# Fitting an antibody to a GIY-YIG domain protein

A glutamate on one of the target's helices sits between two antibody arginines, one from the heavy chain (HC) and one from the light chain (LC). The target is a GIY-YIG domain-containing protein from the Terrabacteria group, and the binder is an antibody Fv. All structures and binding effects here are computed from a model's assessment of the interface, not measured.

Target sequence: MNDQVRRKELRAQYKQTHPEAGVYRIINHENSKVLLSSSPNLASVRNRLAFAKSTNSPGALDQRLRDDIRRFGIDAFSLEILEVLETKPEMTPAEIRDDLAVLEELWRERQDPLLLY

Starting Fv: VH: DVQLQESGPSLVKPSQTLSLTCSVTGDSITSGLLSWIRKFPGNRLEYMGYVFYREIHLYNPSLKSRISITRDTSKNQYYLDLNSVTTEDTATYYCANRSLDYWGQGTLVTVSA VL: DIVLTQSPATLSVTPGNSVSLSCRASQSVEKILHWYQQKSHESPRLLIKYASTLMSGIPSRFSGSGSGTDFTLSINSVETEDFGMYFCQQAKSLLRTFGGGTKLEIK

Predicted starting complex, target first:
């Protein structure tokens, strides 16, 4: 069916051109502490960490990490994507943020609270 | 305070669908996520699953082909449907919030011919 | 599924004495283990979160310890209102599971 093929192509194009939203953590490998958070744009999170590592400047990173970045160095930290939220064209930015907040809380309850930044 | 109350039939025949409602009153549930849990005769507890906004849900794999958890946000009500029940589905059914610190009073459902 | 094994199945105690209830997980749940009390004709009541954090309104005679696979709920100087069922519950996995319970009864 030409319409079914066209719909699959449009869905694939949408996914390629829209940033992935999701829940992630930034892990300090020296002390096993993690920053748990979410973003409507996971690529932006990756880029901010890569930029901080390349410039040795943590300014674009979450303030909660700054003291330990100074103590242990930025190379102690890595990014782990925990879950991608599938978004659709009809979702508003507010709906995406609401769903991310719920997913983040579900992941927070699965983390040792003593190891959270 | 949040209050949770289960309602539905107390007796269901084998092969029928068990349908329960959880009504939420008072302060809203923090995340809008509601869980269903059941307690069998003999005191075994089983987590059945949850639902939250926009179709996100989790079902216990042992129930996945038979269970549906849904909600009506306009009524602040949550629903459990369990298809094709047998006498092994006889249990007290509870609804609870995300962190399982607020539970309904529970409703006993007996599956019997 | 993460299996939680509670022992003993039944624990008989004279009020005033202290007891310990055991919960063992089939694999590490870190500290993501919670304890519930359920008395006859009541809903489960959350006592302890994350192995050792006592919930508001729960008497200080209750305490919890452990991490990984071995966990203990302790009740110092058991009172008559403490008799009932006790369950552990893990939330490390997406699918939450409960232990089989320990019945605390009067000796």
């Amino acid at each position: 069916m030409n319409d079914q093929v066209r719909r699959k192509e449009l869905r694939a194009q949408y996914k390629q051109t829209h940033p992935e939203a999701g829940v992630y953590r930034i892990i300090n490998h020296e002390n096993s502490k993690v920053l748990l958070s979410s973003s409507p744009n996971l690529a932006s999170v990756r880029n901010r960490l890569a930029f901080a590592k390349s410039t040795n400047s943590p300014g674009a990173l979450d303030q909660r990490l700054r003291d330990d970045i100074r103590r242990f160095g930025i190379d102690a930290f890595s990014l782990e994507i925990l879950e991608v939220l599938e978004t659709k064209p009809e979702m508003t930015p507010a709906e995406i943020r609401d769903d991310l907040a719920v997913l983040e809380e579900l992941w927070r309850e699965r983390q040792d609270p003593l190891l959270l930044y | 305070d949040v209050q949770l109350q289960e309602s539905g039939p107390s007796l269901v025949k084998p092969s029928q669908t068990l349908s329960l409602t959880c009504s939420v009153t008072g302060d809203s549930i923090t995340s809008g996520l509601l869980s269903w849990i059941r307690k069998f005769p003999g005191n075994r507890l089983e987590y059945m699953g949850y639902v939250f906004y926009r179709e996100i849900h989790l079902y216990n794999p042992s129930l996945k082909s038979r269970i549906s958890i849904t909600r009506d946000t306009s009524k602040n009500q949550y629903y459990l449907d369990l298809n094709s029940v047998t006498t092994e589905d006889t249990a007290t059914y509870y609804c609870a919030n995300r962190s399982l610190d607020y539970w309904g009073q529970g409703t006993l459902v007996t599956v019997s011919a | 599924d993460i299996v939680l094994t509670q022992s003993p199945a039944t624990l008989s105690v004279t009020p005033g004495n202290s007891v310990s209830l055991s919960c063992r997980a089939s694999q590490s749940v870190e500290k993501i283990l919670h304890w519930y009390q359920q008395k006859s004709h009541e809903s489960p009541r959350l006592l302890i979160k994350y192995a050792s954090t006592l919930m508001s309104g729960i008497p200080s005679r209750f305490s919890g310890s452990g991490s990984g696979t071995d966990f203990t709920l302790s009740i110092n100087s058991v009172e008559t209102e403490d008799f009932g069922m006790y369950f552990c519950q893990q939330a490390k996995s997406l699918l939450r599971t409960f232990g089989g319970g320990t019945k605390l009864e009067i000796k």

Binder residues are marked HC or LC, and unmarked residues, such as that glutamate, E109, are the target's. Numbering is sequential along each chain. The parent is the best design so far.

## Variant 1

Q: HC F52, in CDR-H2, rests on V102, while LC A91, in CDR-L3, grazes E109 and R110. What do HC F52Y and LC A91G do together?

A: The modelled interaction gets stronger, and both substitutions are kept. The tyrosine reaches D99 as well as V102, the glycine's contacts stay faint, and HC R98 gains contact with E105. A hydroxyl may suit this acidic stretch, but neither substitution can be credited alone.

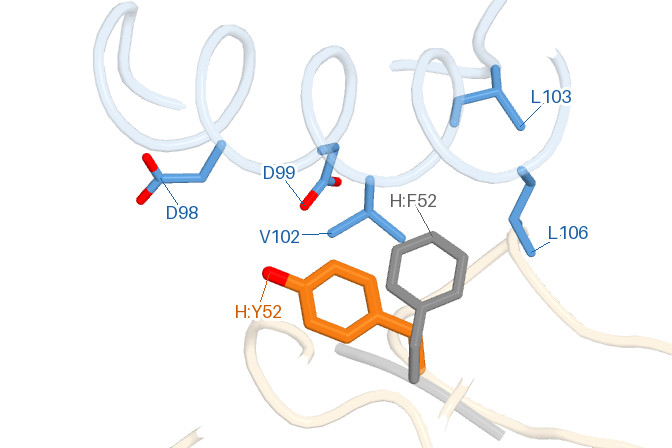
HC F52Y near D98, D99 and V102, with the old side chain gray, the new one orange and target residues blue. The close-ups each come from a single predicted structure, whose polar contacts are dashed; some don't hold up in repeat predictions, and the text doesn't count them.

## Variant 2

Q: HC E55, in CDR-H2, just brushes K88. What follows from HC E55M?

A: Predicted binding is about the same, so the parent stays. Methionine lies against E86 and K88, but these charged loop residues probably offer little to a nonpolar side chain.

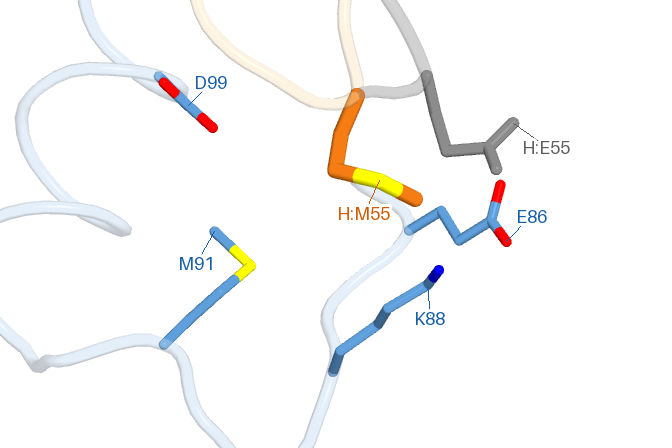
HC E55M with E86, K88, M91 and D99.

## Variant 3

Q: LC Y50, in CDR-L2, rests on P113 and hydrogen-bonds to the E109 backbone. LC S93, in CDR-L3, skims R110. How does LC Y50V with LC S93T fare?

A: The modelled interaction becomes far weaker, and the pair is dropped. Valine finds no lasting contact, threonine grazes W107, and the antibody shifts. The LC R96 salt bridge to E109 disappears, the backbone hydrogen bond to R110 passes from LC K92 to LC G91, and R25 pairs with LC E30 while lying near the like-charged LC K92. Losing the ring is a plausible cause, though the substitutions are not separated.

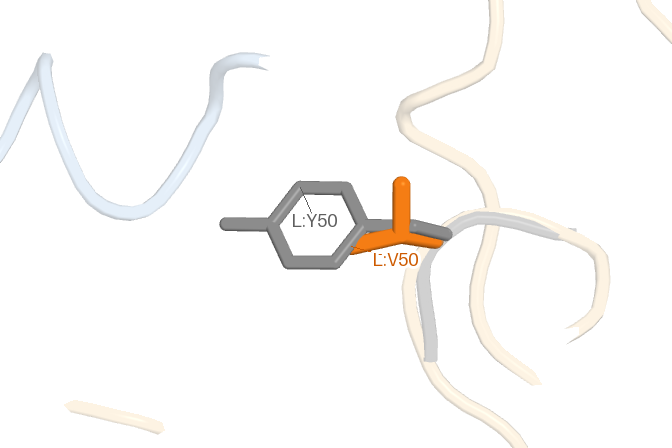
LC Y50V, with the old binder laid onto the new pose.

## Variant 4

Q: HC Y53, in CDR-H2, scarcely reaches D99. What does HC Y53S do?

A: It strengthens the modelled interaction and joins the parent. Serine hydrogen-bonds to D99, and neighbouring HC R54 gains a salt bridge with E90. The short side chain seems to place its hydroxyl where tyrosine cannot.

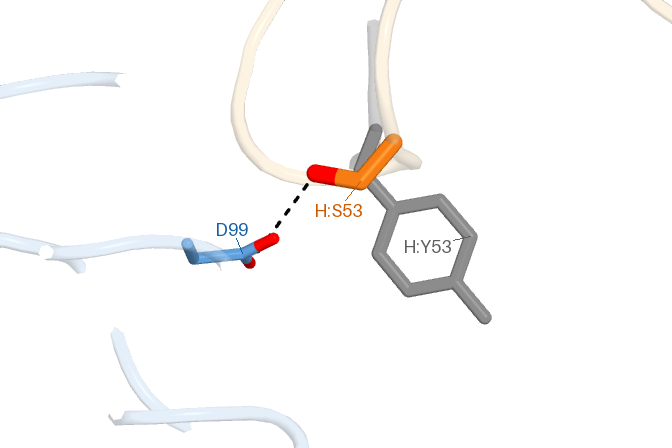
HC Y53S beside D99.

## Variant 5

Q: HC E55 now leans on M91. What does HC E55M do in this setting?

A: Again the modelled interaction hardly changes, and glutamate stays. Methionine touches E86, K88 and M91, so wider contact with this loop is apparently not enough.

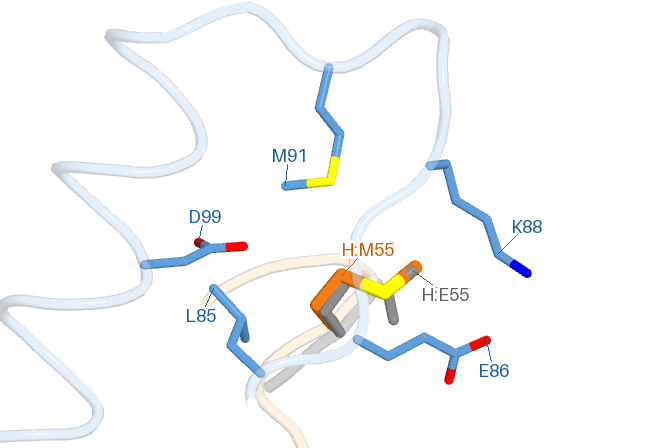
HC E55M among L85, E86, K88 and M91.

## Variant 6

Q: HC S31, in CDR-H1, has no consistent target contact. Does HC S31T matter?

A: Predicted strength holds level, and the parent is unchanged. Threonine only grazes V102, probably too lightly to count.

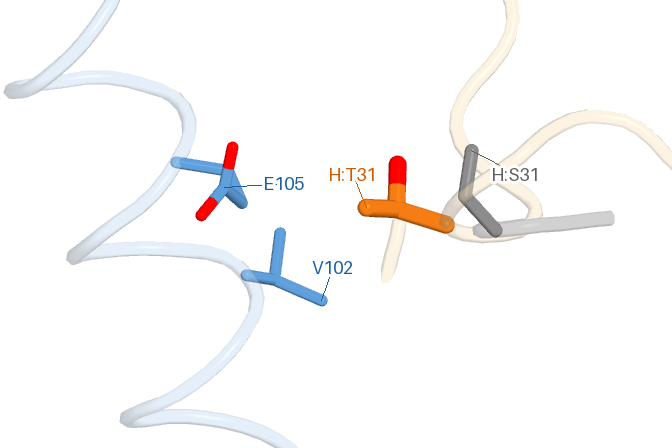
HC S31T with V102 and E105.

## Variant 7

Q: LC L94, in CDR-L3, lies against R110. What happens with LC L94S?

A: A stronger modelled interaction makes this the new parent. Serine keeps only a faint touch on R110, and the contacts do not explain the gain.

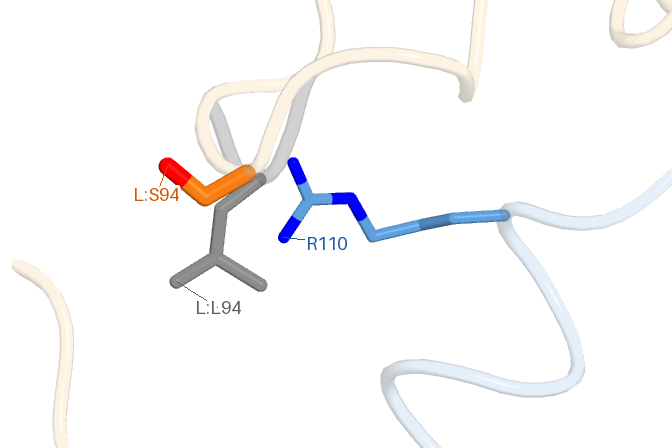
LC L94S beside R110.

## Variant 8

Q: LC I32, in CDR-L1, nestles against R110, Q111 and D112. What comes of LC I32Y?

A: The modelled interaction is much weaker, so isoleucine stays. The antibody can no longer be placed reliably, leaving its new contacts unknown. Tyrosine may be too bulky for this spot at the helix end.

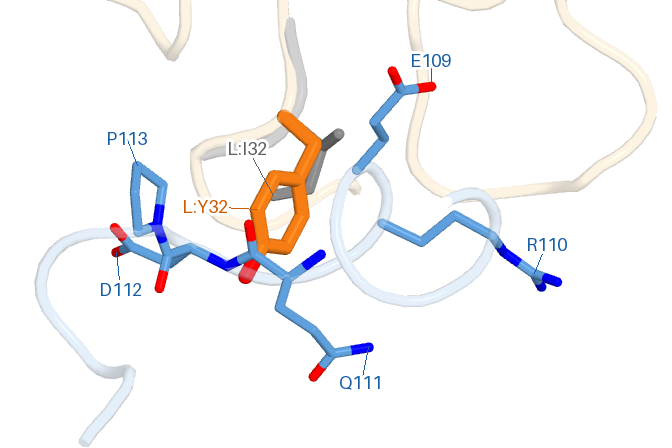
LC I32Y laid onto the parent's pose, with E109 through P113.

## Variant 9

Q: In CDR-H2, HC Y50 covers L106 and HC S53 hydrogen-bonds to D99. What is the effect of HC Y50Q plus HC S53Y?

A: Together they weaken the modelled interaction greatly, and neither is kept. Glutamine hardly reaches L106, and tyrosine skims D98, D99 and V102 without the hydrogen bond. HC L33 gains V102 and HC R54 bridges to D99, while HC E55 loses M91. Undoing variant 4 probably contributes, and uncovering L106 may add to the cost.

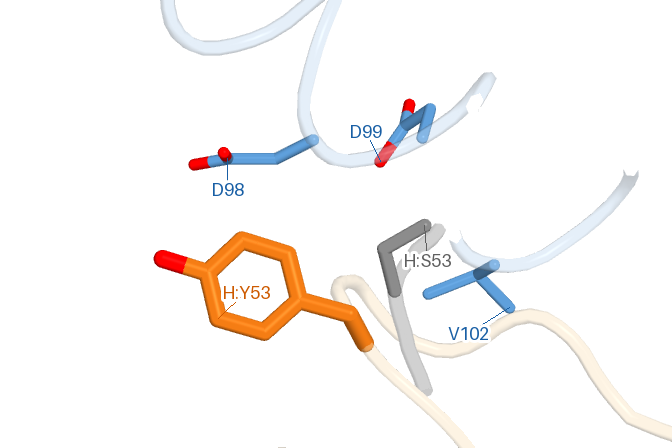
HC S53Y with D98, D99 and V102.

## Variant 10

Q: HC I56, in CDR-H2, contacts D99 and L103. How does HC I56L compare?

A: The two are about equal in predicted binding, and isoleucine remains. Leucine adds V102, while HC E55 comes near the like-charged D99. These effects may cancel, or the isomers may simply fit equally well.

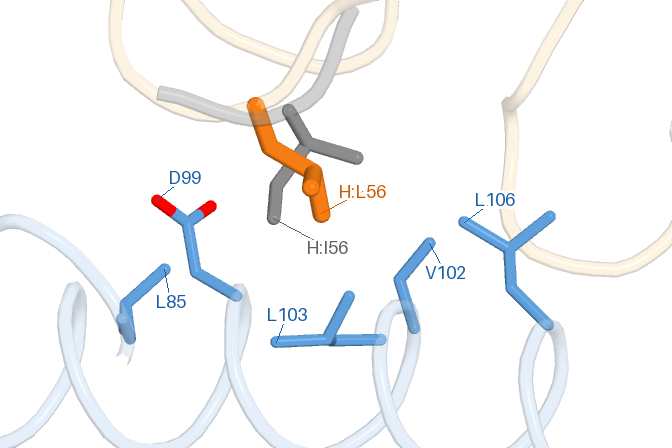
HC I56L near D99, V102 and L103.

## Variant 11

Q: LC Y50 meets P113 and hydrogen-bonds to the E109 backbone. What if LC Y50F removes its hydroxyl?

A: The modelled interaction is essentially unchanged, and the parent stands. Phenylalanine loses the bond but keeps P113, and HC E55 again nears D99. The ring appears to matter more than the hydroxyl.

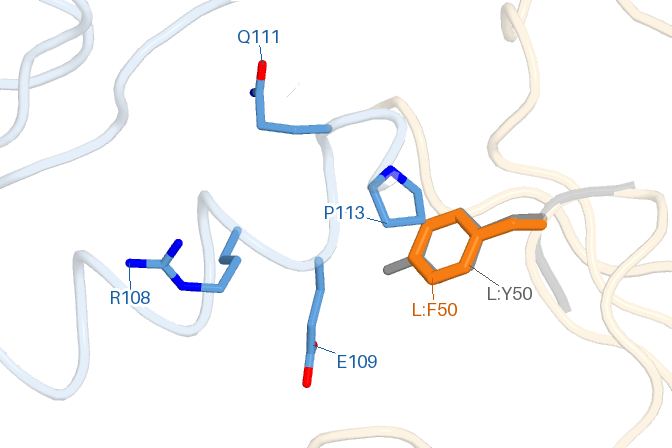
LC Y50F with R108, E109, Q111 and P113.

## Variant 12

Q: LC S94 lightly touches R110. What does LC S94G change?

A: Little changes in predicted strength, so serine is retained. Glycine also brushes R110, and HC E55 loses M91. With variant 7, this suggests that smallness counts here more than a hydroxyl does.

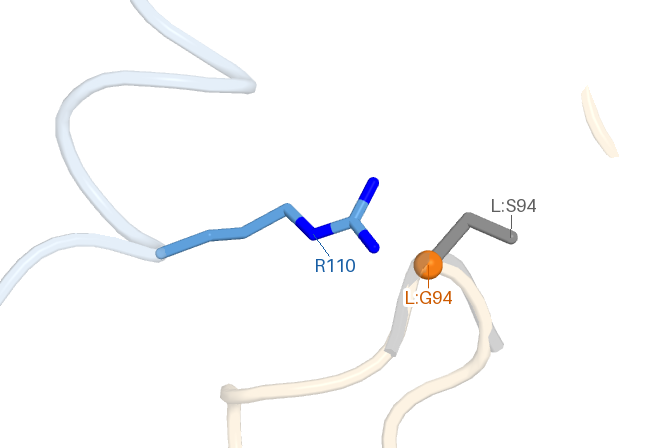
LC S94G beside R110.

## Variant 13

Q: LC Y50 still engages P113 and the E109 backbone. How does LC Y50R fare?

A: The modelled interaction gets weaker, and tyrosine stays. Yet arginine keeps P113 and hydrogen-bonds to the backbones of R108, E109 and Q111. Those bonds may not repay the cost of replacing a rigid ring with a flexible, charged chain that must shed water.

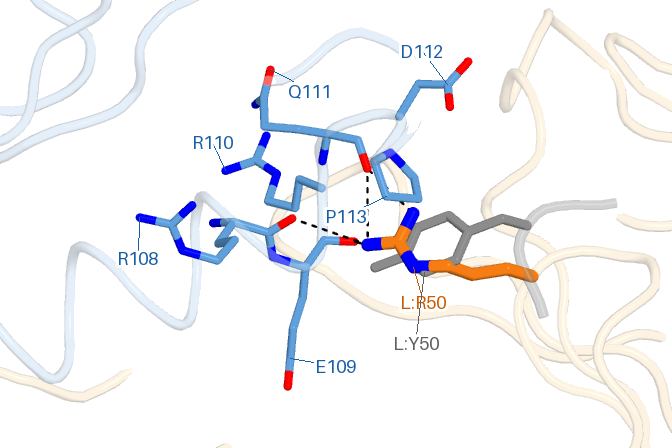
LC Y50R with R108 through P113.

## Variant 14

Q: HC S53 hydrogen-bonds to D99, and LC S93 grazes R110. What results from HC S53R with LC S93K?

A: The result is a weaker modelled interaction, so both serines remain. Arginine forms a salt bridge with D99, lysine skims R110, HC Y52 gains D99, and HC E55 loses M91. Bulk at HC 53 or positive charge near R110 could be responsible.

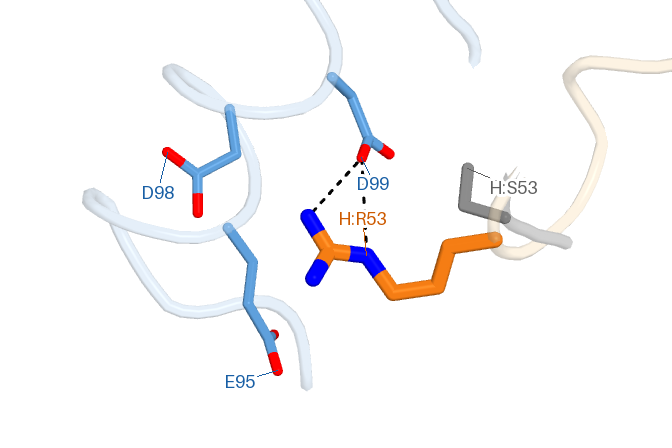
HC S53R with E95, D98 and D99.

## Variant 15

Q: LC K92, in CDR-L3, hydrogen-bonds to R110 through its backbone. What does LC K92F do?

A: It leaves the modelled interaction much as it was and is not adopted. Phenylalanine makes the same backbone bond, which presumably depends little on the side chain.

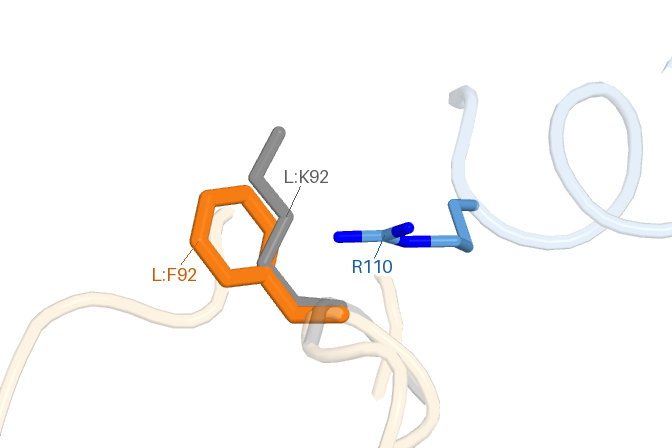
LC K92F beside R110.

## What this target wants

The best design is variant 7, carrying HC F52Y, HC Y53S, LC A91G and LC L94S. Its interface is confidently predicted, and its modelled interaction is far stronger than the starting design's.

Final Fv: VH: DVQLQESGPSLVKPSQTLSLTCSVTGDSITSGLLSWIRKFPGNRLEYMGYVYSREIHLYNPSLKSRISITRDTSKNQYYLDLNSVTTEDTATYYCANRSLDYWGQGTLVTVSA VL: DIVLTQSPATLSVTPGNSVSLSCRASQSVEKILHWYQQKSHESPRLLIKYASTLMSGIPSRFSGSGSGTDFTLSINSVETEDFGMYFCQQGKSSLRTFGGGTKLEIK

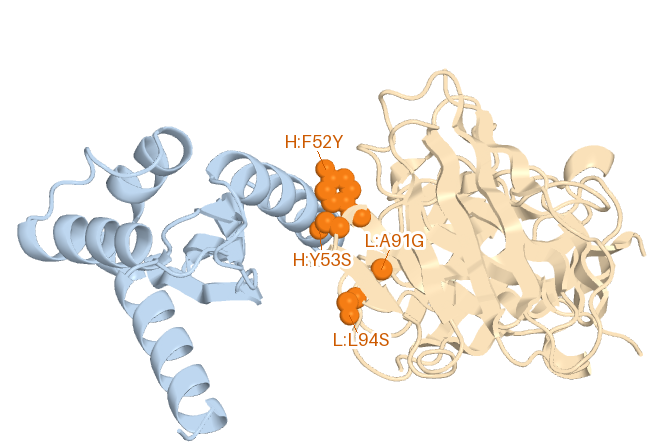
The final complex, with the target pale blue, the binder pale orange and side chains that differ from the start as orange spheres.

The predictions favor a heavy chain that covers the helix's nonpolar face and pairs with the surrounding acids. HC L33 and HC Y50 cover L106, HC I56 meets L103, and HC Y52 rests on V102 while hydrogen-bonding to D98. A small hydrogen-bond donor at HC 53 suits D99. HC R98 and LC R96 pair with E109, and HC R54 with E90, though no variant replaces these arginines.

At the helix end, the predictions favor an aromatic ring at LC 50 against P113, a compact aliphatic residue at LC 32, a small residue at LC 94, and the LC 92 backbone facing R110. They argue against tyrosine at LC 32 or HC 53 and against giving up the ring at LC 50 or, less certainly, HC 50. Extra contacts alone are no guarantee of stronger predicted binding.